Shaping a nanobody against a LysM domain-containing protein

An arginine on a helix of the target, a LysM domain-containing protein, offers a binder two kinds of contact: a charged tip to pair with and a long stem to lie against. The structures and outcomes described here all come from computational prediction of the interface, not from measurement.

Target sequence: MRRYARSPVLRGGAHYGTSQGSRAIRSAIDRGSIRFDVFVTSRGDRLDAIAGRVYGDARLWWIIAAASGVGWGLQVPPGTRLRIPRDLSEVSEVAG

Starting nanobody: QVQLQESGGGLVQAGGSLRLSCAASGSSGLILRMGWYRQAPGKQRELVAAIHLTGSTKYANSVKGRFTISRDNAANTVYLQMNSLKPEDTAVYYCNVLVLGPGLQEYDYWGQGTQVTVSS

Modelled complex:
């Protein structure tokens, strides 16, 4: 179950950060509808820092968390294989 | 680690077009940005164009409207379409790849360079 009822991307009143939205993203990843690259974490890597470097917006960390099937915390164990969606429009298509 | 294979350079008349390509292989990290720099004799290497993983682009002012950068993330390949070429575009063009590795460390990789010569 999600620990965060509101994601930064969804602060405009949309409910895309719900468990339904996260499930849709994971399903799309599994069927190949969302293309992604893999990033393997090291000690001290945080999802918000990674999102900041990749997307230019640290608030998009929830997209990485959902795509990767990791918890909604910002820290992940070292050696975690994160799935980094390449094209955010593919994410919005299914989370919308 | 990362191997860069550049192609597409050569000699062309002013007003002509060329398309450069650069394929990256052997990457163990996330290829965050790909781009092209150029260096004319007696000048410093300068950015021509860059494209980020997300598709965001940046161009030198001297090439805006004439050059278009694109990338194929599945093939780890970057392209530079160069239209309306001028003699001042003559330079060695270098592919550049920025890799984001574990611990958010960045690594720059450079190609060997490909000559572009634009005759008047």
């Amino acid at each position: 179950m999600r620990r965060y009822a509101r994601s930064p991307v969804l602060r405009g009143g949309a409910h895309y950060g719900t468990s339904q939205g996260s499930r849709a993203i994971r399903s799309a990843i599994d069927r190949g509808s969302i293309r992604f690259d893999v990033f393997v974490t090291s000690r001290g890597d945080r999802l918000d820092a990674i999102a900041g470097r990749v997307y230019g917006d640290a608030r998009l960390w929830w997209i990485i968390a959902a795509a990767s099937g990791v918890g909604w915390g910002l820290q992940v164990p070292p050696g975690t294989r994160l799935r980094i969606p390449r094209d955010l429009s593919e994410v919005s298509e299914v989370a919308g | 680690q990362v191997q860069l294979q550049e192609s597409g350079g050569g000699l062309v008349q002013a007003g002509g077009s060329l398309r450069l390509s650069c394929a990256a292989s052997g990457s163990s990290g996330l290829i965050l940005r790909m781009g092209w720099y150029r260096q004319a004799p007696g000048k410093q290497r300068e950015l021509v164009a860059a494209i980020h993983l997300t598709g965001s682009t940046k161009y030198a002012n001297s090439v805006k409207g004439r050059f278009t950068i694109s990338r194929d993330n599945a093939a780890n390949t970057v392209y530079l379409q160069m239209n309306s070429l001028k003699p001042e575009d003559t330079a060695v063009y270098y592919c550049n790849v920025l890799v984001l590795g574990p611990g958010l460390q960045e690594y720059d990789y450079w190609g060997q360079g490909t000559q572009v010569t634009v005759s008047s």

Numbering is sequential along each chain and follows no antibody scheme. At the start, that arginine, target Arg53, forms a salt bridge with binder Glu106 in CDR3. From the same loop, Leu100 and Leu104 rest against target Phe39 and Arg53, and the Gly103 backbone hydrogen-bonds to target Asp45. In CDR1, Leu30 meets target Asp37 and Leu32 meets target Val54. In CDR2, His52, Leu53 and Thr54 lie against target Val54, Arg86 and Tyr55, respectively. Each variant is built on and compared with the incumbent, the best design so far.

Would the H52Y/T54L variant bind better or worse than the starting design?

Result: Far worse, by prediction. Both swaps enlarge CDR2 residues that sat against target Val54 and Tyr55, and the variant cannot be placed reliably. Crowding at this helix is plausible, though neither swap is tested alone.

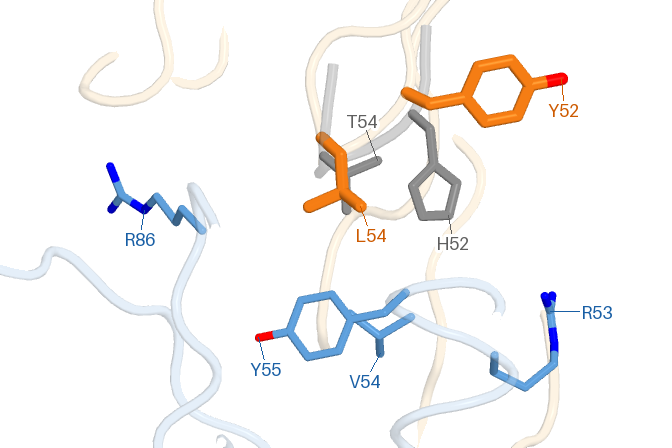
H52Y and T54L beside target Arg53, Val54, Tyr55 and Arg86, with old side chains gray, new ones orange and target residues blue. In every panel, a dashed line is a polar contact in that particular model; some don't hold up in repeat predictions, and the text doesn't count them.

Is R33Q/L53I/P102S deleterious to binding?

Result: No, it is predicted to be neutral, and the starting design stays. Binder position 33 has no lasting contact as arginine or glutamine, and Ile53 leans on target Arg86 as leucine did. Ser102 adds a hydrogen bond to target Ser42, which proline only grazed, but the set brings no net gain.

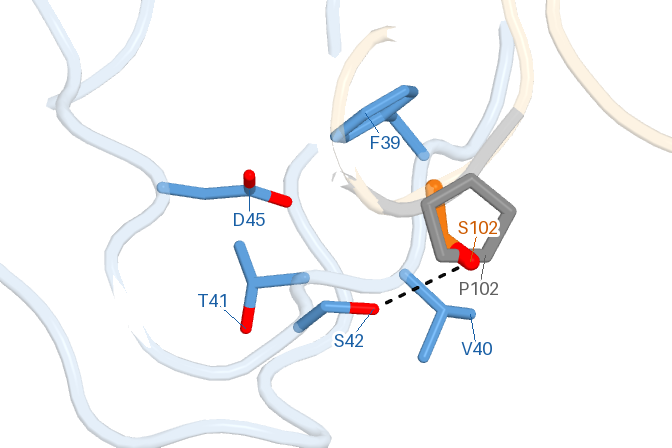
P102S beside target Phe39, Val40, Thr41, Ser42 and Asp45.

What does L53R/P102I do to affinity?

Result: It leaves predicted affinity about the same and is not kept. Binder Arg53 trades leucine's contact with target Arg86 for a salt bridge to Asp37, packing against Val54 and a hydrogen bond to the Pro85 backbone. Binder Ile102 stays at the fringe. Elsewhere, binder Leu30 and Ala74 gain contacts, while Asn73 and Leu100 lose some and Gly103 gives up its bond to target Asp45. The gains and losses may cancel.

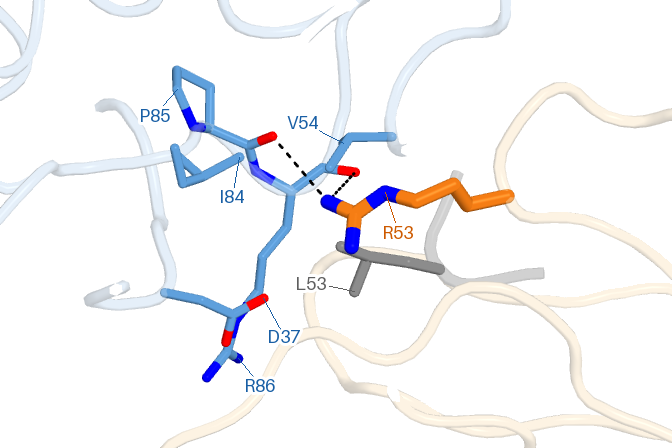
L53R among target Asp37, Val54, Ile84, Pro85 and Arg86.

Does P102G favor or disfavor binding?

Result: It favors binding in the model and becomes the incumbent. Like proline, Gly102 only brushes target Phe39, Val40, Ser42 and Asp45, but binder Leu104 now reaches target Ile50. Removing proline's ring frees the backbone, which may let CDR3 settle its leucine against this hydrophobic part of the helix.

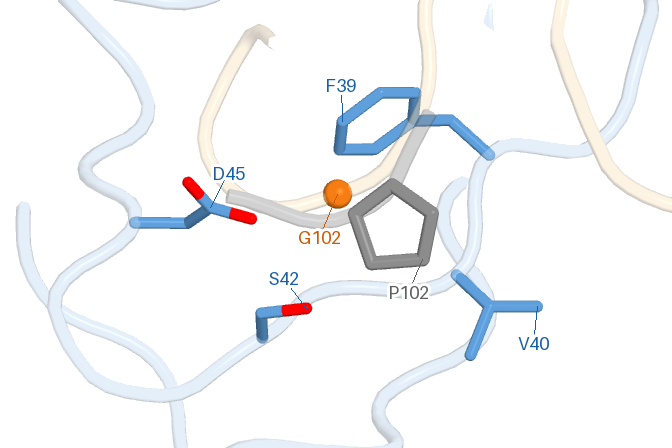
P102G beside target Phe39, Val40, Ser42 and Asp45.

How is binding affected by G29P/L104Y?

Result: Very negatively, as computed, with no dependable pose. Binder Gly29 had no stable contact, while Leu104 nestled against target Ala49 and Ile50. Tyrosine may be too large for that spot, or proline may distort CDR1; the pair cannot separate these causes.

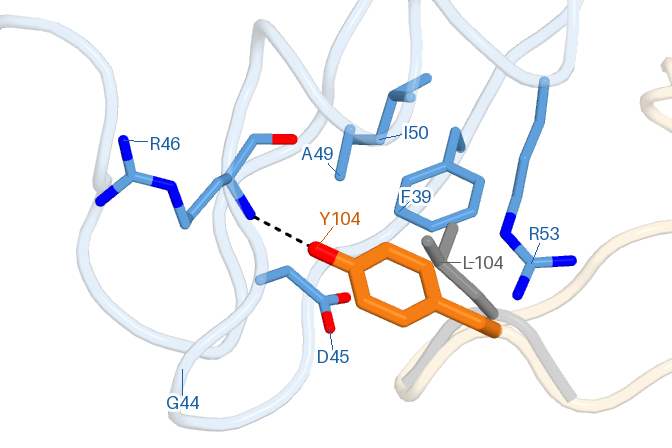
L104Y near target Phe39, Asp45, Ala49, Ile50 and Arg53.

Would L32N/G101E bind better or worse than the incumbent?

Result: Worse, the prediction says. Binder Leu32 pressed against target Val54, whereas Asn32 only skims it and target Arg53. Glu101, like glycine, hardly meets target Phe39. The binder's Leu104 backbone gains a hydrogen bond to target Arg53, but the lost hydrophobic packing, or perhaps the added charge, appears to outweigh it.

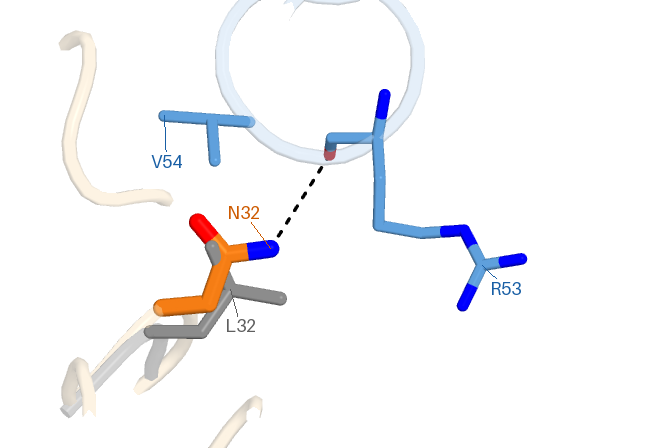
L32N beside target Arg53 and Val54.

Is L32Y/G102P/E106G deleterious to binding?

Result: Yes, it is predicted to be severely deleterious, and no reliable complex emerges. The swaps put a bulky ring where Leu32 met target Val54, restore the less favored proline, and remove the carboxylate that paired with target Arg53. Any of these could contribute.

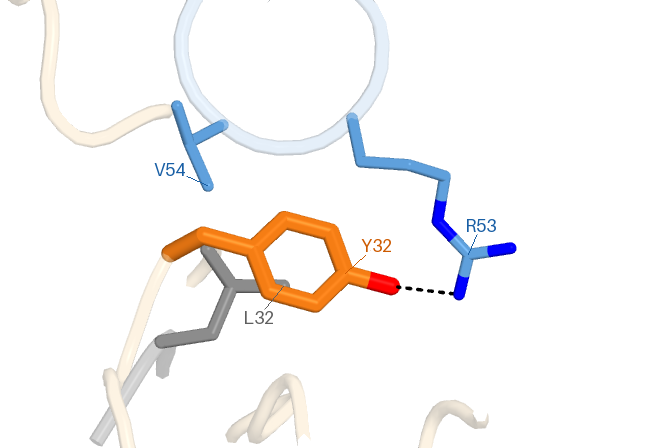
L32Y beside target Arg53 and Val54.

What does L30F/L100H/G101N do to affinity?

Result: It sharply reduces expected affinity and leaves the pose uncertain. Binder Leu30 lay against target Asp37, Leu100 against target Phe39 and Arg53, and Gly101 just at the edge of Phe39. The more polar histidine may replace leucine's packing poorly, although added bulk at the other two positions could also matter.

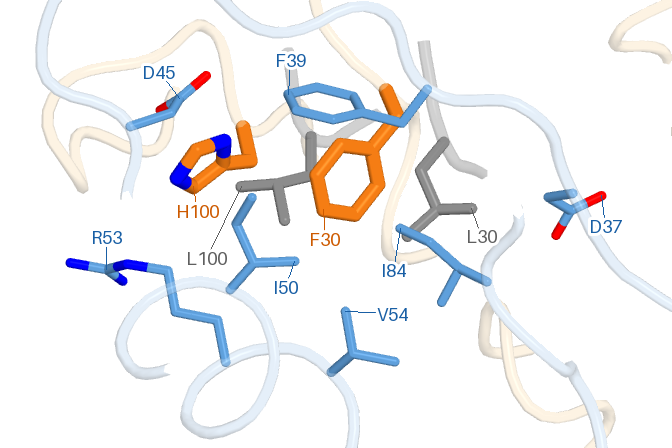
L30F and L100H near target Asp37, Phe39, Arg53 and Val54.

Does G102F favor or disfavor binding?

Result: It strongly disfavors modelled binding. Phe102 lies against target Ser42, which glycine scarcely reached. Binder Leu104 adds contacts with target Phe39, Asp45 and Arg53, but the Gly103 backbone loses its hydrogen bond to Asp45. A large aromatic ring beside this polar target loop may shift CDR3 unfavorably, even while creating contacts.

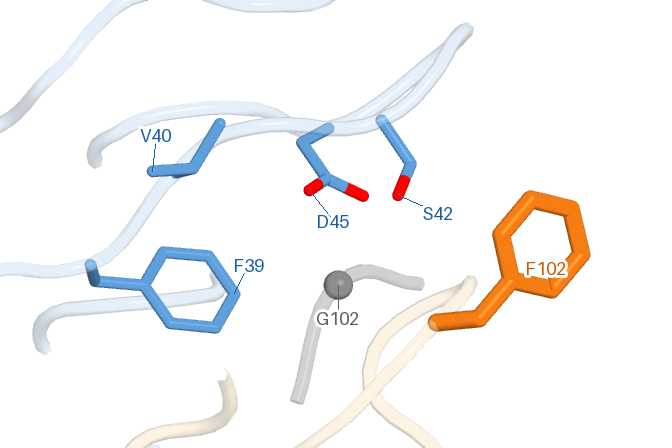
G102F beside target Phe39, Val40, Ser42 and Asp45.

How is binding affected by L32Y/G102A/L104Y?

Result: Negatively, by a large predicted margin, and the binder finds no convincing position. Tyrosines replace the leucines that met target Val54 and target Ala49 and Ile50, while alanine restricts the loop at 102. Each tyrosine has appeared in another poor variant, which suggests, without isolating it, that these spots suit a smaller aliphatic side chain.

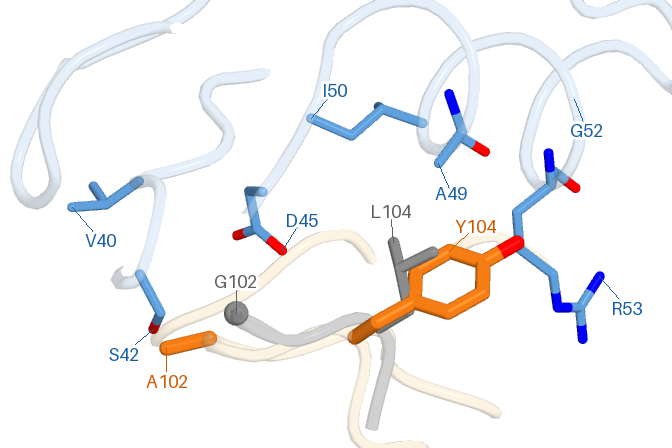
L104Y and G102A, laid onto the earlier design's pose, near target Ser42, Asp45, Ala49, Ile50 and Arg53.

Would L30F/G101V/L104E bind better or worse than the incumbent?

Result: Far worse in the calculation, with no trustworthy pose. Glu104 brings a charge to where leucine met nonpolar target Ala49 and Ile50, and burying a carboxylate is usually costly. That is a likely cause, but the larger residues at 30 and 101, formerly near target Asp37 and Phe39, cannot be excluded.

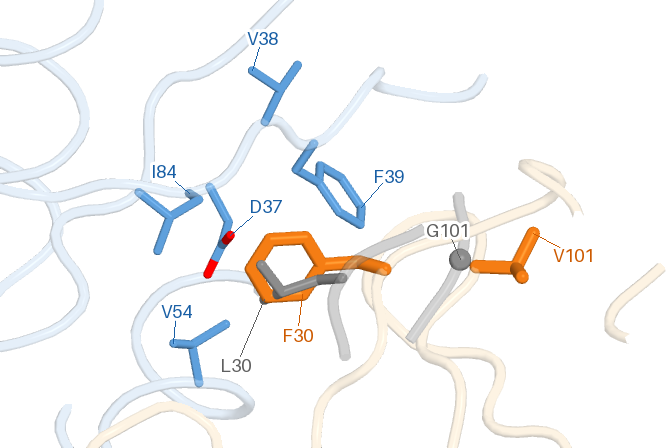
L30F and G101V near target Asp37, Val38, Phe39, Val54 and Ile84.

Is L30A/L53R/G102S deleterious to binding?

Result: No, it is predicted to be highly advantageous, and it becomes the incumbent. Where leucine rested on target Arg86, binder Arg53 forms a salt bridge with target Asp37, lies against Val54 and hydrogen-bonds to the backbones of Val54, Pro85 and Arg86. Binder Ala30 keeps only a light touch on Asp37, and Ser102 remains peripheral.

The CDR1 backbone also engages, with Gly29 bonding to the target Val38 backbone and Ile31 to target Asp37. Binder Ala74 meets target Arg35, while Asn73 leaves target Arg86 and Leu104 leaves target Ala49. Since L53R brought no net gain alongside P102I, shrinking Leu30 may be what lets both the arginine and CDR1 settle around Asp37, though no variant isolates this.

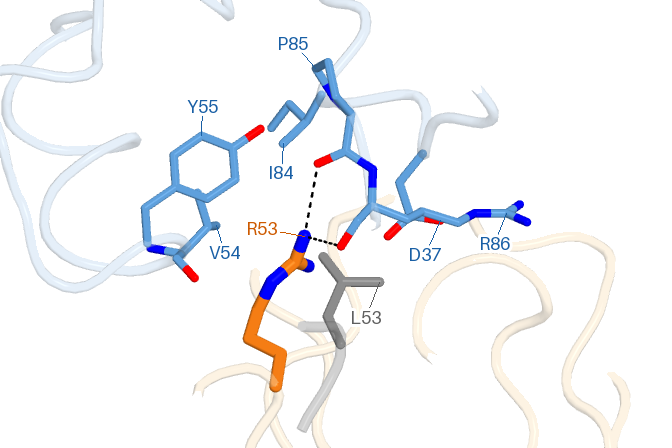
L53R among target Asp37, Val54, Tyr55, Ile84, Pro85 and Arg86.

What does G101V/S102G do to affinity?

Result: It raises predicted affinity, and both swaps join the incumbent. Position 101 only grazes target Phe39 before and after, position 102 stays marginal, and binder Gly103 loses a backbone hydrogen bond to target Ser42. These contacts do not explain the gain, though it agrees with the earlier benefit of glycine at 102.

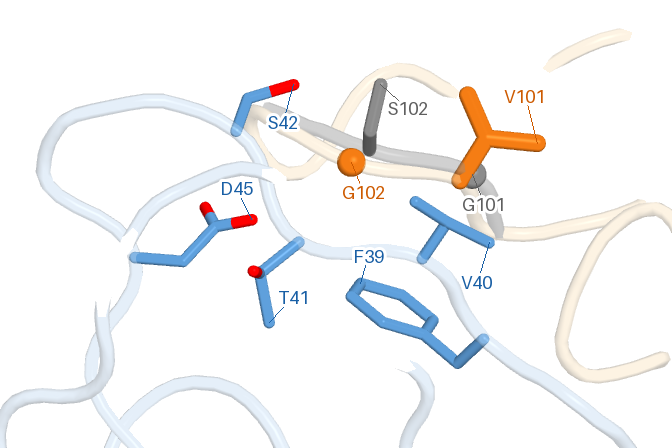
G101V and S102G beside target Phe39, Val40, Thr41, Ser42 and Asp45.

Does L32G/V101I/G102L favor or disfavor binding?

Result: It heavily disfavors computed binding, leaving no settled pose. Glycine removes the side chain that covered target Val54, and two lightly engaged CDR3 residues near target Phe39 grow larger. Lost packing and a crowded loop are both reasonable suspects.

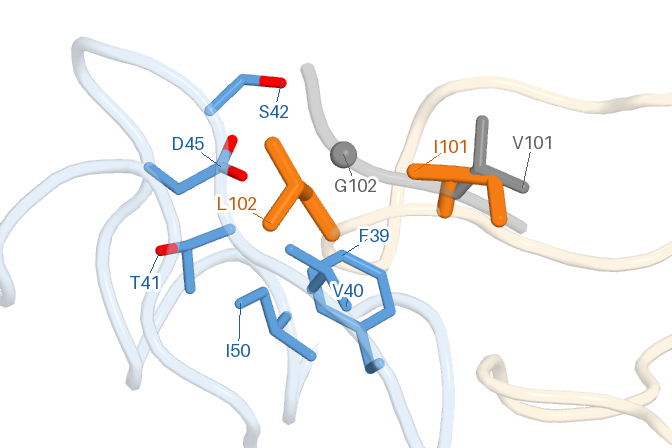
V101I and G102L, laid onto the earlier design's pose, near target Phe39, Ser42, Asp45 and Ile50.

How is binding affected by E106W?

Result: Very negatively, by prediction; this swap alone leaves the binder without a credible placement. Glu106 formed the salt bridge with target Arg53, which neutral tryptophan cannot do. The charge pair probably matters, although the bulk of the indole ring may add to the damage.

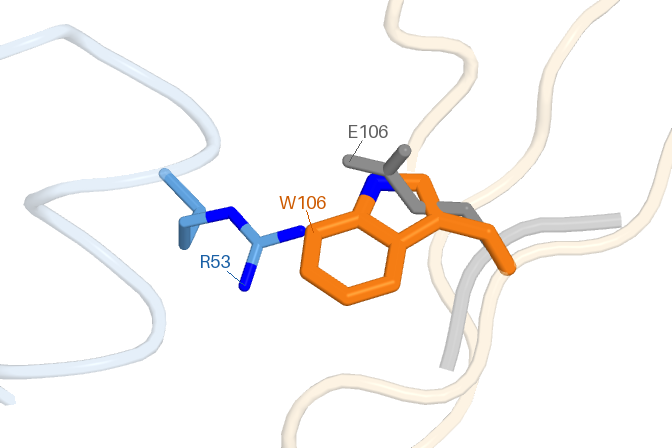
E106W, laid onto the earlier design's pose, beside target Arg53.

Would G103A bind better or worse than the incumbent?

Result: Worse, as modelled. Ala103 keeps the backbone hydrogen bond to target Asp45, rests against that residue and adds a backbone bond to target Arg53. Binder Leu104, however, comes away from target Ile50. The extra methyl group seems to reshape the loop at the expense of the contact that appeared with P102G.

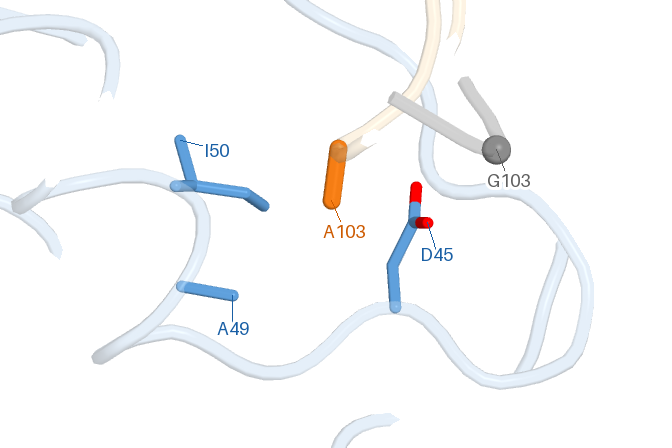
G103A, with the old binder laid onto the new pose, near target Asp45, Ala49 and Ile50.

The best design overall carries L30A/L53R/G101V/P102G. It is predicted to bind far better than the starting nanobody, and its interface is modelled with confidence.

Final nanobody: QVQLQESGGGLVQAGGSLRLSCAASGSSGAILRMGWYRQAPGKQRELVAAIHRTGSTKYANSVKGRFTISRDNAANTVYLQMNSLKPEDTAVYYCNVLVLVGGLQEYDYWGQGTQVTVSS

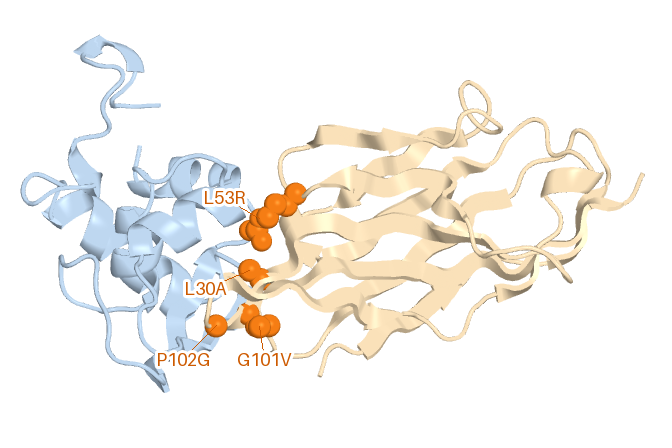
The whole final complex, with the target pale blue, the binder pale orange and side chains that differ from the start as orange spheres.

Against this target, the predictions favor two charge pairs: binder Glu106 with target Arg53, and binder Arg53 with target Asp37. The second does best in designs that also have a small alanine at binder position 30, where the Gly29 and Ile31 backbones bond to the target strand at Val38 and Asp37. Framework residues Ala74 and Asn76 add contacts around target Arg35, Asp37 and Arg86.

The favored designs keep leucines for packing: binder Leu32 on target Val54, Leu100 on target Phe39 and Arg53, and Leu104 on target Ile50. They also retain binder His52 and Thr54, the latter against target Tyr55. In CDR3, valine is accepted at 101, and glycine is preferred at 102 and 103, apparently so that the loop can bond to target Asp45 while seating Leu104.

The clearest things to avoid, each from a single swap, are phenylalanine at binder position 102, alanine at 103 and tryptophan at 106. Combined swaps argue less directly against enlarging binder positions 30, 52 and 54, or replacing the three packing leucines with polar or aromatic residues.